# Mutating a minibinder against a KilA-N domain protein

Our target is a bacterial KilA-N DNA-binding domain-containing protein.

Target sequence: MNQSISAVEEKIVNKIYFIRNKKVMIDRDLAELYGVETRVLNQAVKRNCSRFPEDFMFQLTKPEFENWKSQIVISNSEKMGLRKAPLAFTEQGIAMLSSVLNSDQAIQVNIQIMRIFTKVREMLADTMSLRLEIEEIKKKLGNHDKNIELVFSYLDELISQKENRTERRKIGYKQSGS

Starting binder: MSDDDDDEELYLEQIAQFAAKLYVLALSNGYDEETTDRFIKLMQLMMLSAIASGNPEAIPKIYDAFADFVRRRRRRQ

Every structure and effect we discuss is a model's prediction, untested by experiment.

## V24K and A65Y

We begin with the starting binder as our baseline. Its V24, on helix 1, touches the target's I5, E9, E10 and V13, while A65, on helix 3, touches target F152. The predicted annotation for V24K with A65Y is strongly affinity-reducing. The model cannot place this mutant reliably, and either mutation could be responsible.

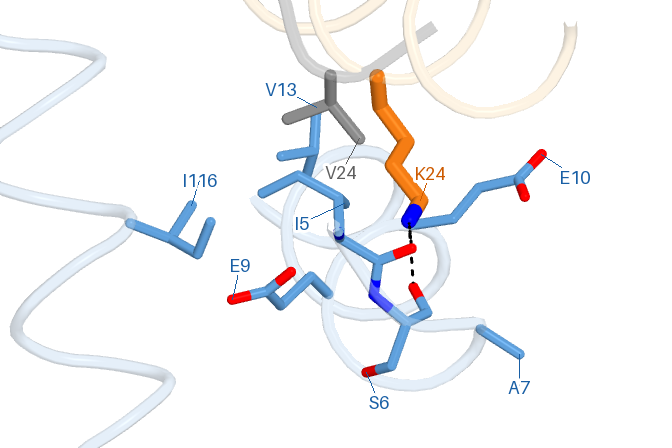
V24K near target I5, E9, E10 and V13, with the old side chain gray, the new one orange and target residues blue. Dashes in these pictures mark polar contacts in a single prediction; only those that persist from model to model count as bonds in the text.

## I15T and A20L

Binder I15 and A20, both on helix 1, rest against target T127 and V120, respectively. Variant I15T/A20L is predicted to be sharply affinity-lowering. No dependable complex emerges. Leucine may crowd V120, or threonine may offer too little nonpolar surface.

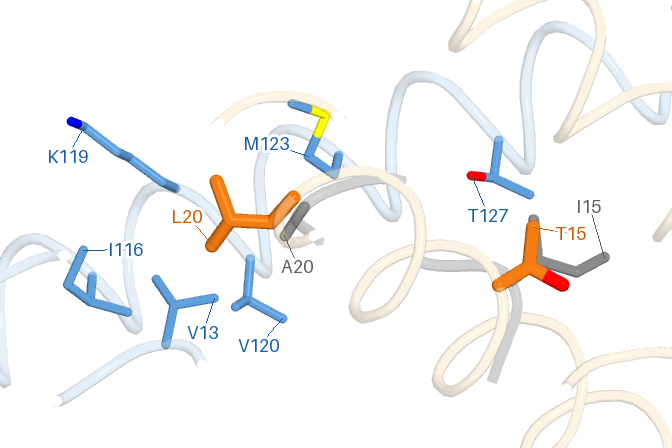
A20L and I15T with target V120, M123 and T127.

## K21E and Q44A

The binder's K21 touches target V13. Its Q44, on helix 2, hydrogen-bonds to target T127 and the M123 backbone, and leans on L130. With K21E and Q44A installed, we expect a far inferior binder. Its placement is uncertain. Alanine cannot make those side-chain hydrogen bonds, though the charge reversal may also matter.

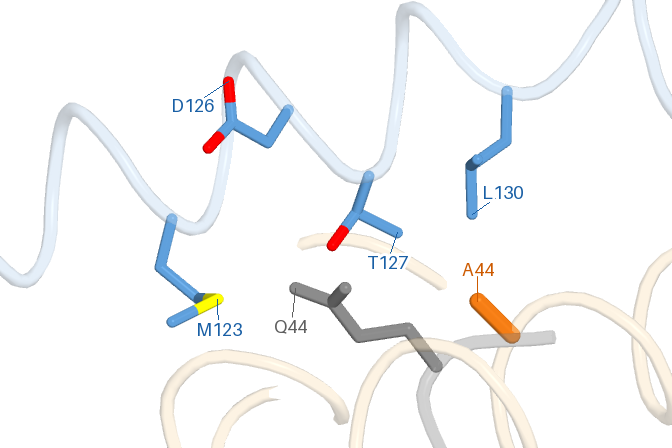
Q44A beside target M123, T127 and L130.

## E8S and Y23F

On helix 1, binder E8 forms a salt bridge with target R131, and Y23 lies against target K119 and M123. Our calculations indicate that E8S with Y23F is roughly neutral toward complex formation, so we keep the baseline. Serine hydrogen-bonds to R131 and phenylalanine retains both contacts, suggesting that the tyrosine hydroxyl is dispensable.

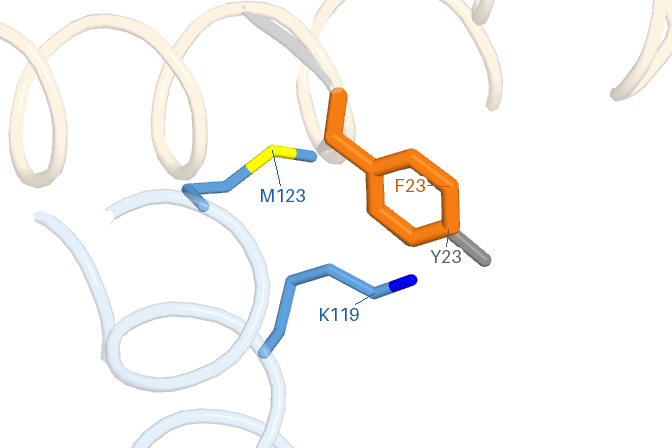
Y23F with target K119 and M123, the old binder overlaid on the new pose.

## E13Y and Q17Y

Binder E13, on helix 1, touches target F18 and L124 and forms a salt bridge with target K23. A turn along, Q17 grazes target I16, F18, K23 and V120. The computed annotation for E13Y with Q17Y is affinity-reducing.

Y13 keeps the nonpolar contacts, and Y17 settles against I16 and F18. But the salt bridge goes, the binder shifts, and its L45 leaves target L130. The added packing may not repay those losses.

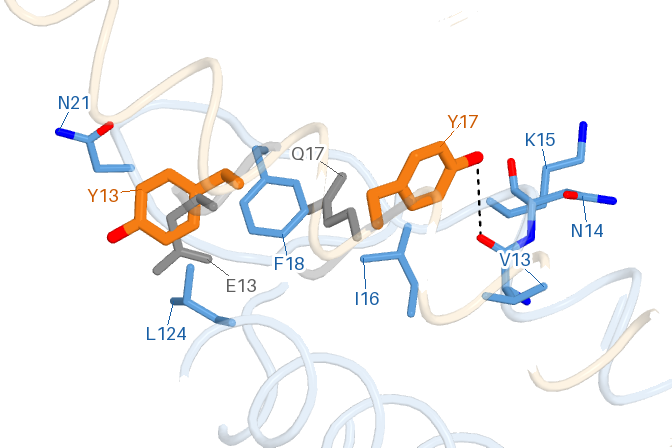
Q17Y and E13Y near target I16, F18 and L124.

## V24R and S49M

We return to binder V24, beside target I5, E9, E10 and V13, and add S49, on helix 2, which brushes target I134 and K138. Variant V24R/S49M is predicted to be severely affinity-lowering, with no trustworthy docking. Both positive residues at 24 have now fared badly despite the neighboring glutamates. Perhaps this site prefers nonpolar cover, though neither mutation comes alone.

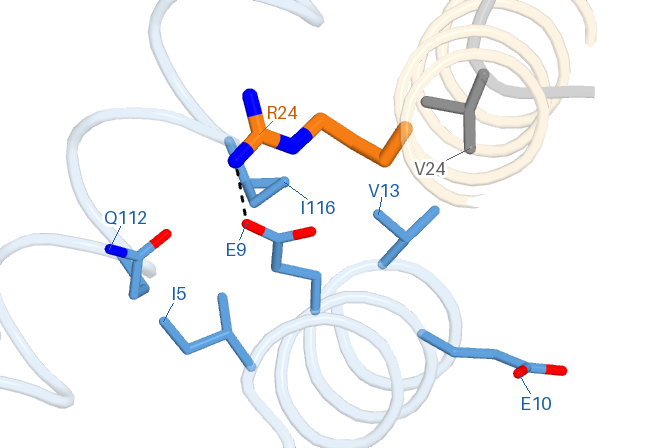
V24R among target I5, E9, E10 and V13.

## A20D and F39L

Binder A20 sits against target V120, while F39, on helix 2, only skims target I159. With A20D and F39L installed, the model expects a much poorer binder and finds no convincing arrangement. Burying a charge against valine would be costly. Since the A20L mutant also suffers, I suspect this position needs something small and nonpolar.

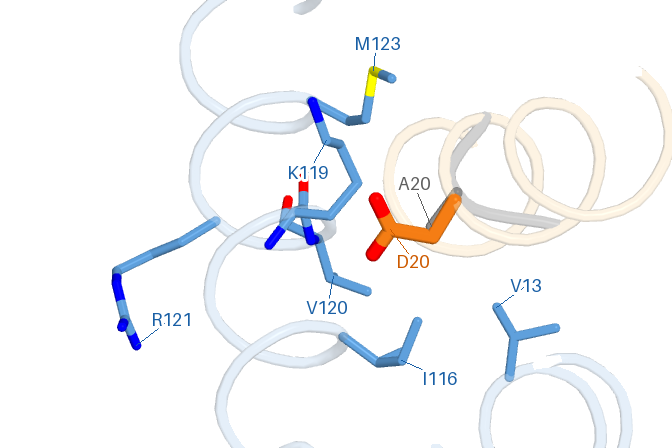
A20D near target V120 and M123, the mutant overlaid on the earlier design's pose.

## S28A and D37R

Binder S28, on helix 1, touches target I5 and hydrogen-bonds to target E10. D37, on helix 2, has no lasting target contact. Our calculations indicate that S28A with D37R favors complex formation, and this becomes our baseline.

A28 only grazes target S6 and E10, R37 finds no steady partner, and binder E8 gains packing against target R131. Alanine may stabilize the helix, but the contacts do not clearly explain the gain.

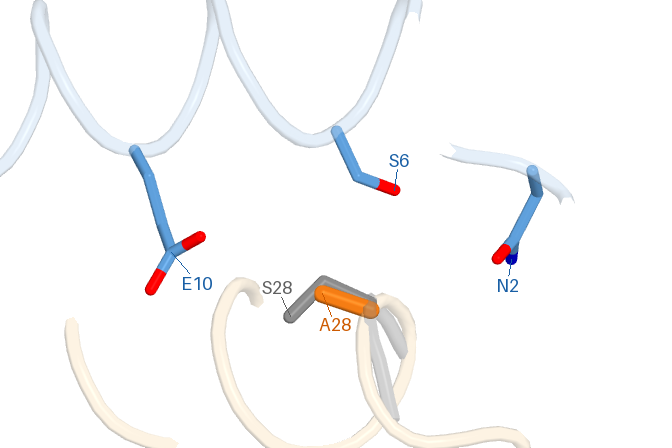
S28A near target S6 and E10, the old binder overlaid on the new pose.

## E13L and Y23N

Recall that binder E13 meets target F18, L124 and K23, while Y23 covers target K119 and M123. The predicted annotation for E13L with Y23N is strongly affinity-reducing. We get no reliable structure of the complex. This mutant gives up both a salt bridge partner and an aromatic ring, and either loss could matter.

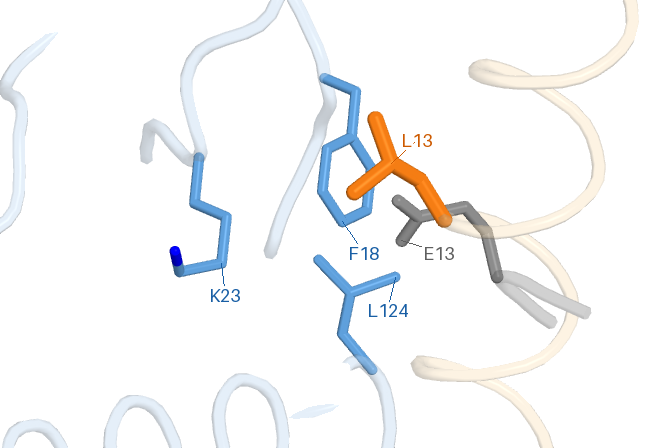
E13L with target F18, K23 and L124.

## A16V and N55R

Binder A16, on helix 1, nestles against target M123 and L124. N55 sits in a loop without steady target contact. Variant A16V/N55R is computed to be drastically affinity-lowering, and its binding mode is unresolved. Valine is the likelier culprit, since its branched side chain may not fit where a methyl group does.

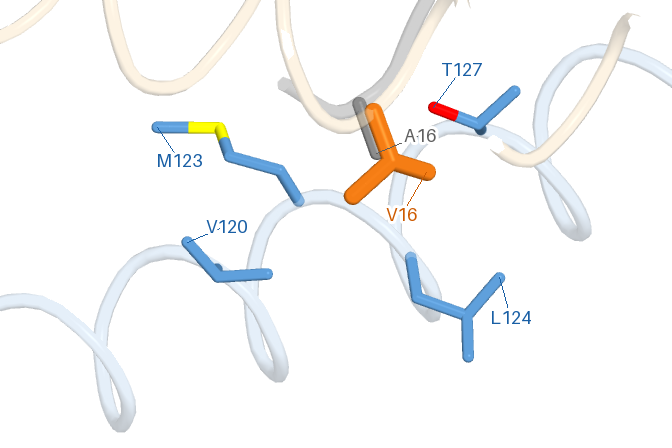
A16V beside target M123 and L124.

## E13W and S49T

Again we change binder E13, which touches target F18 and L124 and pairs with K23. S49 has no steady target contact in this baseline. With E13W and S49T installed, we predict an inferior binder.

Tryptophan reaches target F18, K23, V120 and L124, while T49 stays unengaged. The binder moves, and its Q44 loses target L130. All three replacements for E13 remove the salt bridge, a plausible common cause.

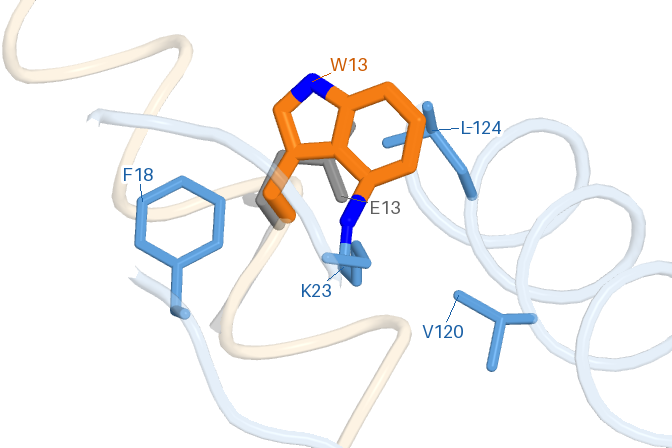
E13W among target F18, K23, V120 and L124.

## L10V and L48F

Binder L10, on helix 1, touches target F18. L48, on helix 2, fits among target T127, L130, R131 and I134. Our calculations indicate that L10V with L48F strongly disfavors complex formation. The pose changes, V10 loses steady contact, and F48 lets go of L130. Valine may be too short, and the ring may be the wrong shape.

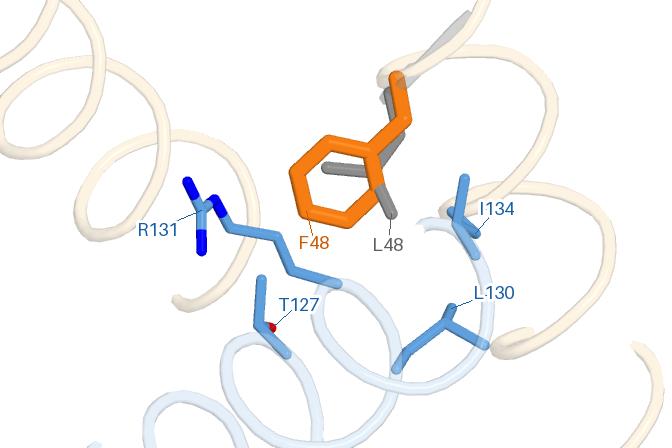
L48F with target T127, L130, R131 and I134, the old binder overlaid on the new pose.

## A16L and S49N

Binder A16 faces target M123 and L124, and S49 still lacks a steady partner. The modelled annotation for A16L with S49N is heavily affinity-reducing, with no credible complex. Both enlargements of A16 thus point toward a tight space, although each comes with a second mutation.

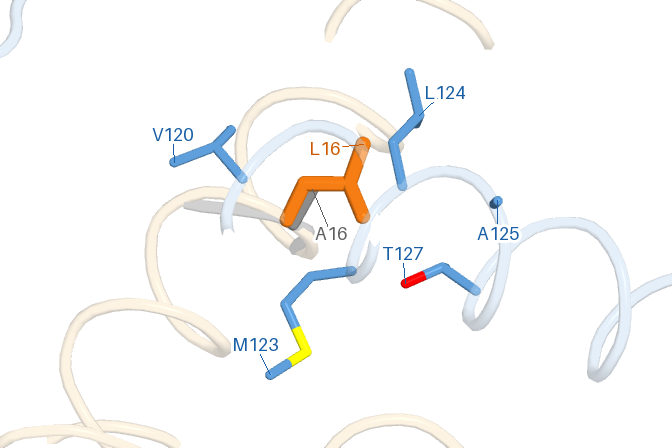
A16L near target M123 and L124, the mutant overlaid on the earlier design's pose.

## Q17L and V24F

Binder Q17 lightly brushes target I16, F18, K23 and V120, and V24 now touches target E9, E10 and V13. Variant Q17L/V24F is predicted to be affinity-enhancing, and we adopt it as the baseline.

L17 lies against target I16 and F18, while F24 keeps valine's contacts and adds target I116 and K119. As the binder shifts, its L10 trades target F18 for N21, L25 meets target E10, and A28 meets target S6. Broader nonpolar packing probably helps, though we cannot divide the credit.

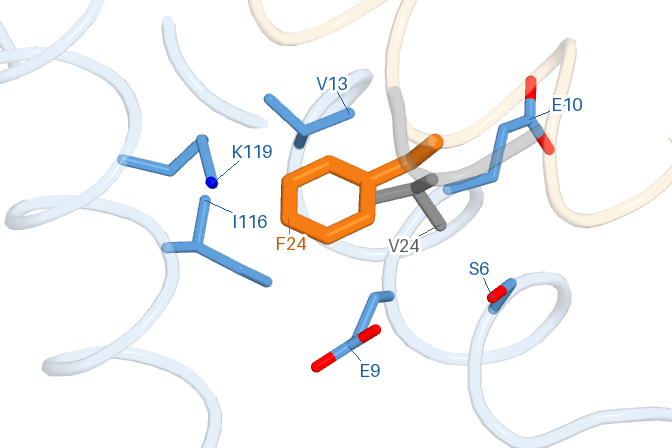
V24F among target E9, E10, V13, I116 and K119.

## I40A and R73N

Binder I40, on helix 2, touches target M123, and R73, on helix 3, just reaches target E167. With I40A and R73N installed, we expect a roughly equivalent binder, so the baseline stays. Neither new residue holds a target contact, suggesting that the old contacts contribute little.

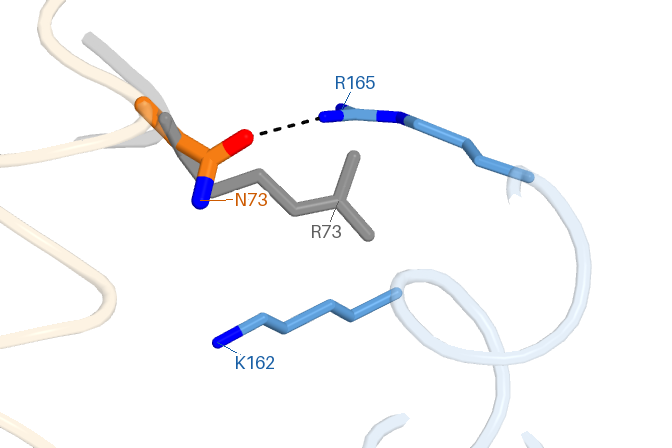
R73N near target K162 and R165, the old binder overlaid on the new pose.

## A52L and F66Y

Neither binder A52, on helix 2, nor F66, on helix 3, steadily touches the target in this baseline. Our calculations indicate that A52L with F66Y favors complex formation, and we carry both forward.

L52 reaches target I134, while Y66 remains unengaged. The pose adjusts: binder L12 moves from target R131 to T127, L45 leaves I134, and R37 loses a salt bridge it had acquired with target D126. Leucine's new hydrophobic contact may explain the gain, though Y66 could contribute indirectly.

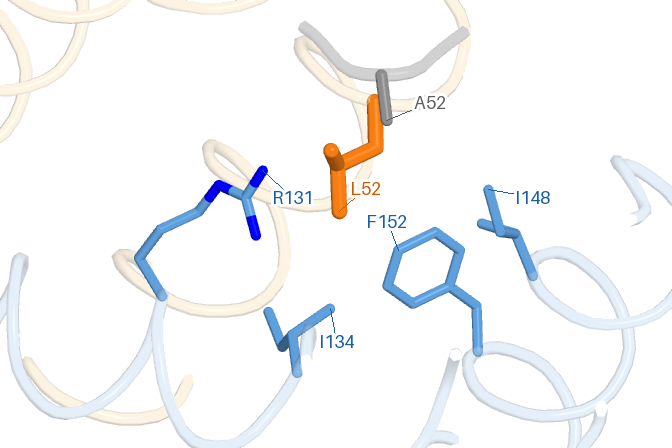
A52L near target R131, I134, I148 and F152.

## The resulting design

Our best design carries Q17L, V24F, S28A, D37R, A52L and F66Y. It is predicted to bind far better than the start, with a confidently modelled interface.

Final binder: MSDDDDDEELYLEQIALFAAKLYFLALANGYDEETTRRFIKLMQLMMLSAILSGNPEAIPKIYDAYADFVRRRRRRQ

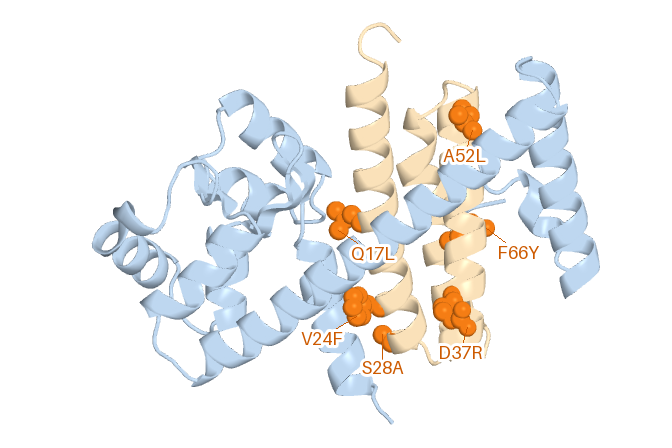
The final complex, with the target pale blue, the binder pale orange and side chains that differ from the start as orange spheres.

## What this target wants

Because the mutations come in pairs, these preferences are inferences. On binder helix 1, the predictions favor alanines at 16 and 20, close against target V120, M123 and L124, and glutamate at 13, paired with target K23. Around them, they favor leucines at 10 and 17 near target I16, F18 and N21, an aromatic ring at 23 over target M123, and phenylalanine at 24 reaching target V13 and I116.

On helix 2, they favor glutamine at 44, hydrogen-bonding to target T127, and leucines at 45, 48 and 52 along target L130 and I134. Binder positions 8, 40 and 73 appear more tolerant, and helix 3 makes no steady contact in the final model.

The predictions argue against enlarging binder positions 16 or 20, placing a positive charge at 24, shortening L10 or putting a ring at 48. They also discourage trading the polar interactions of binder E13 or Q44 for nonpolar side chains.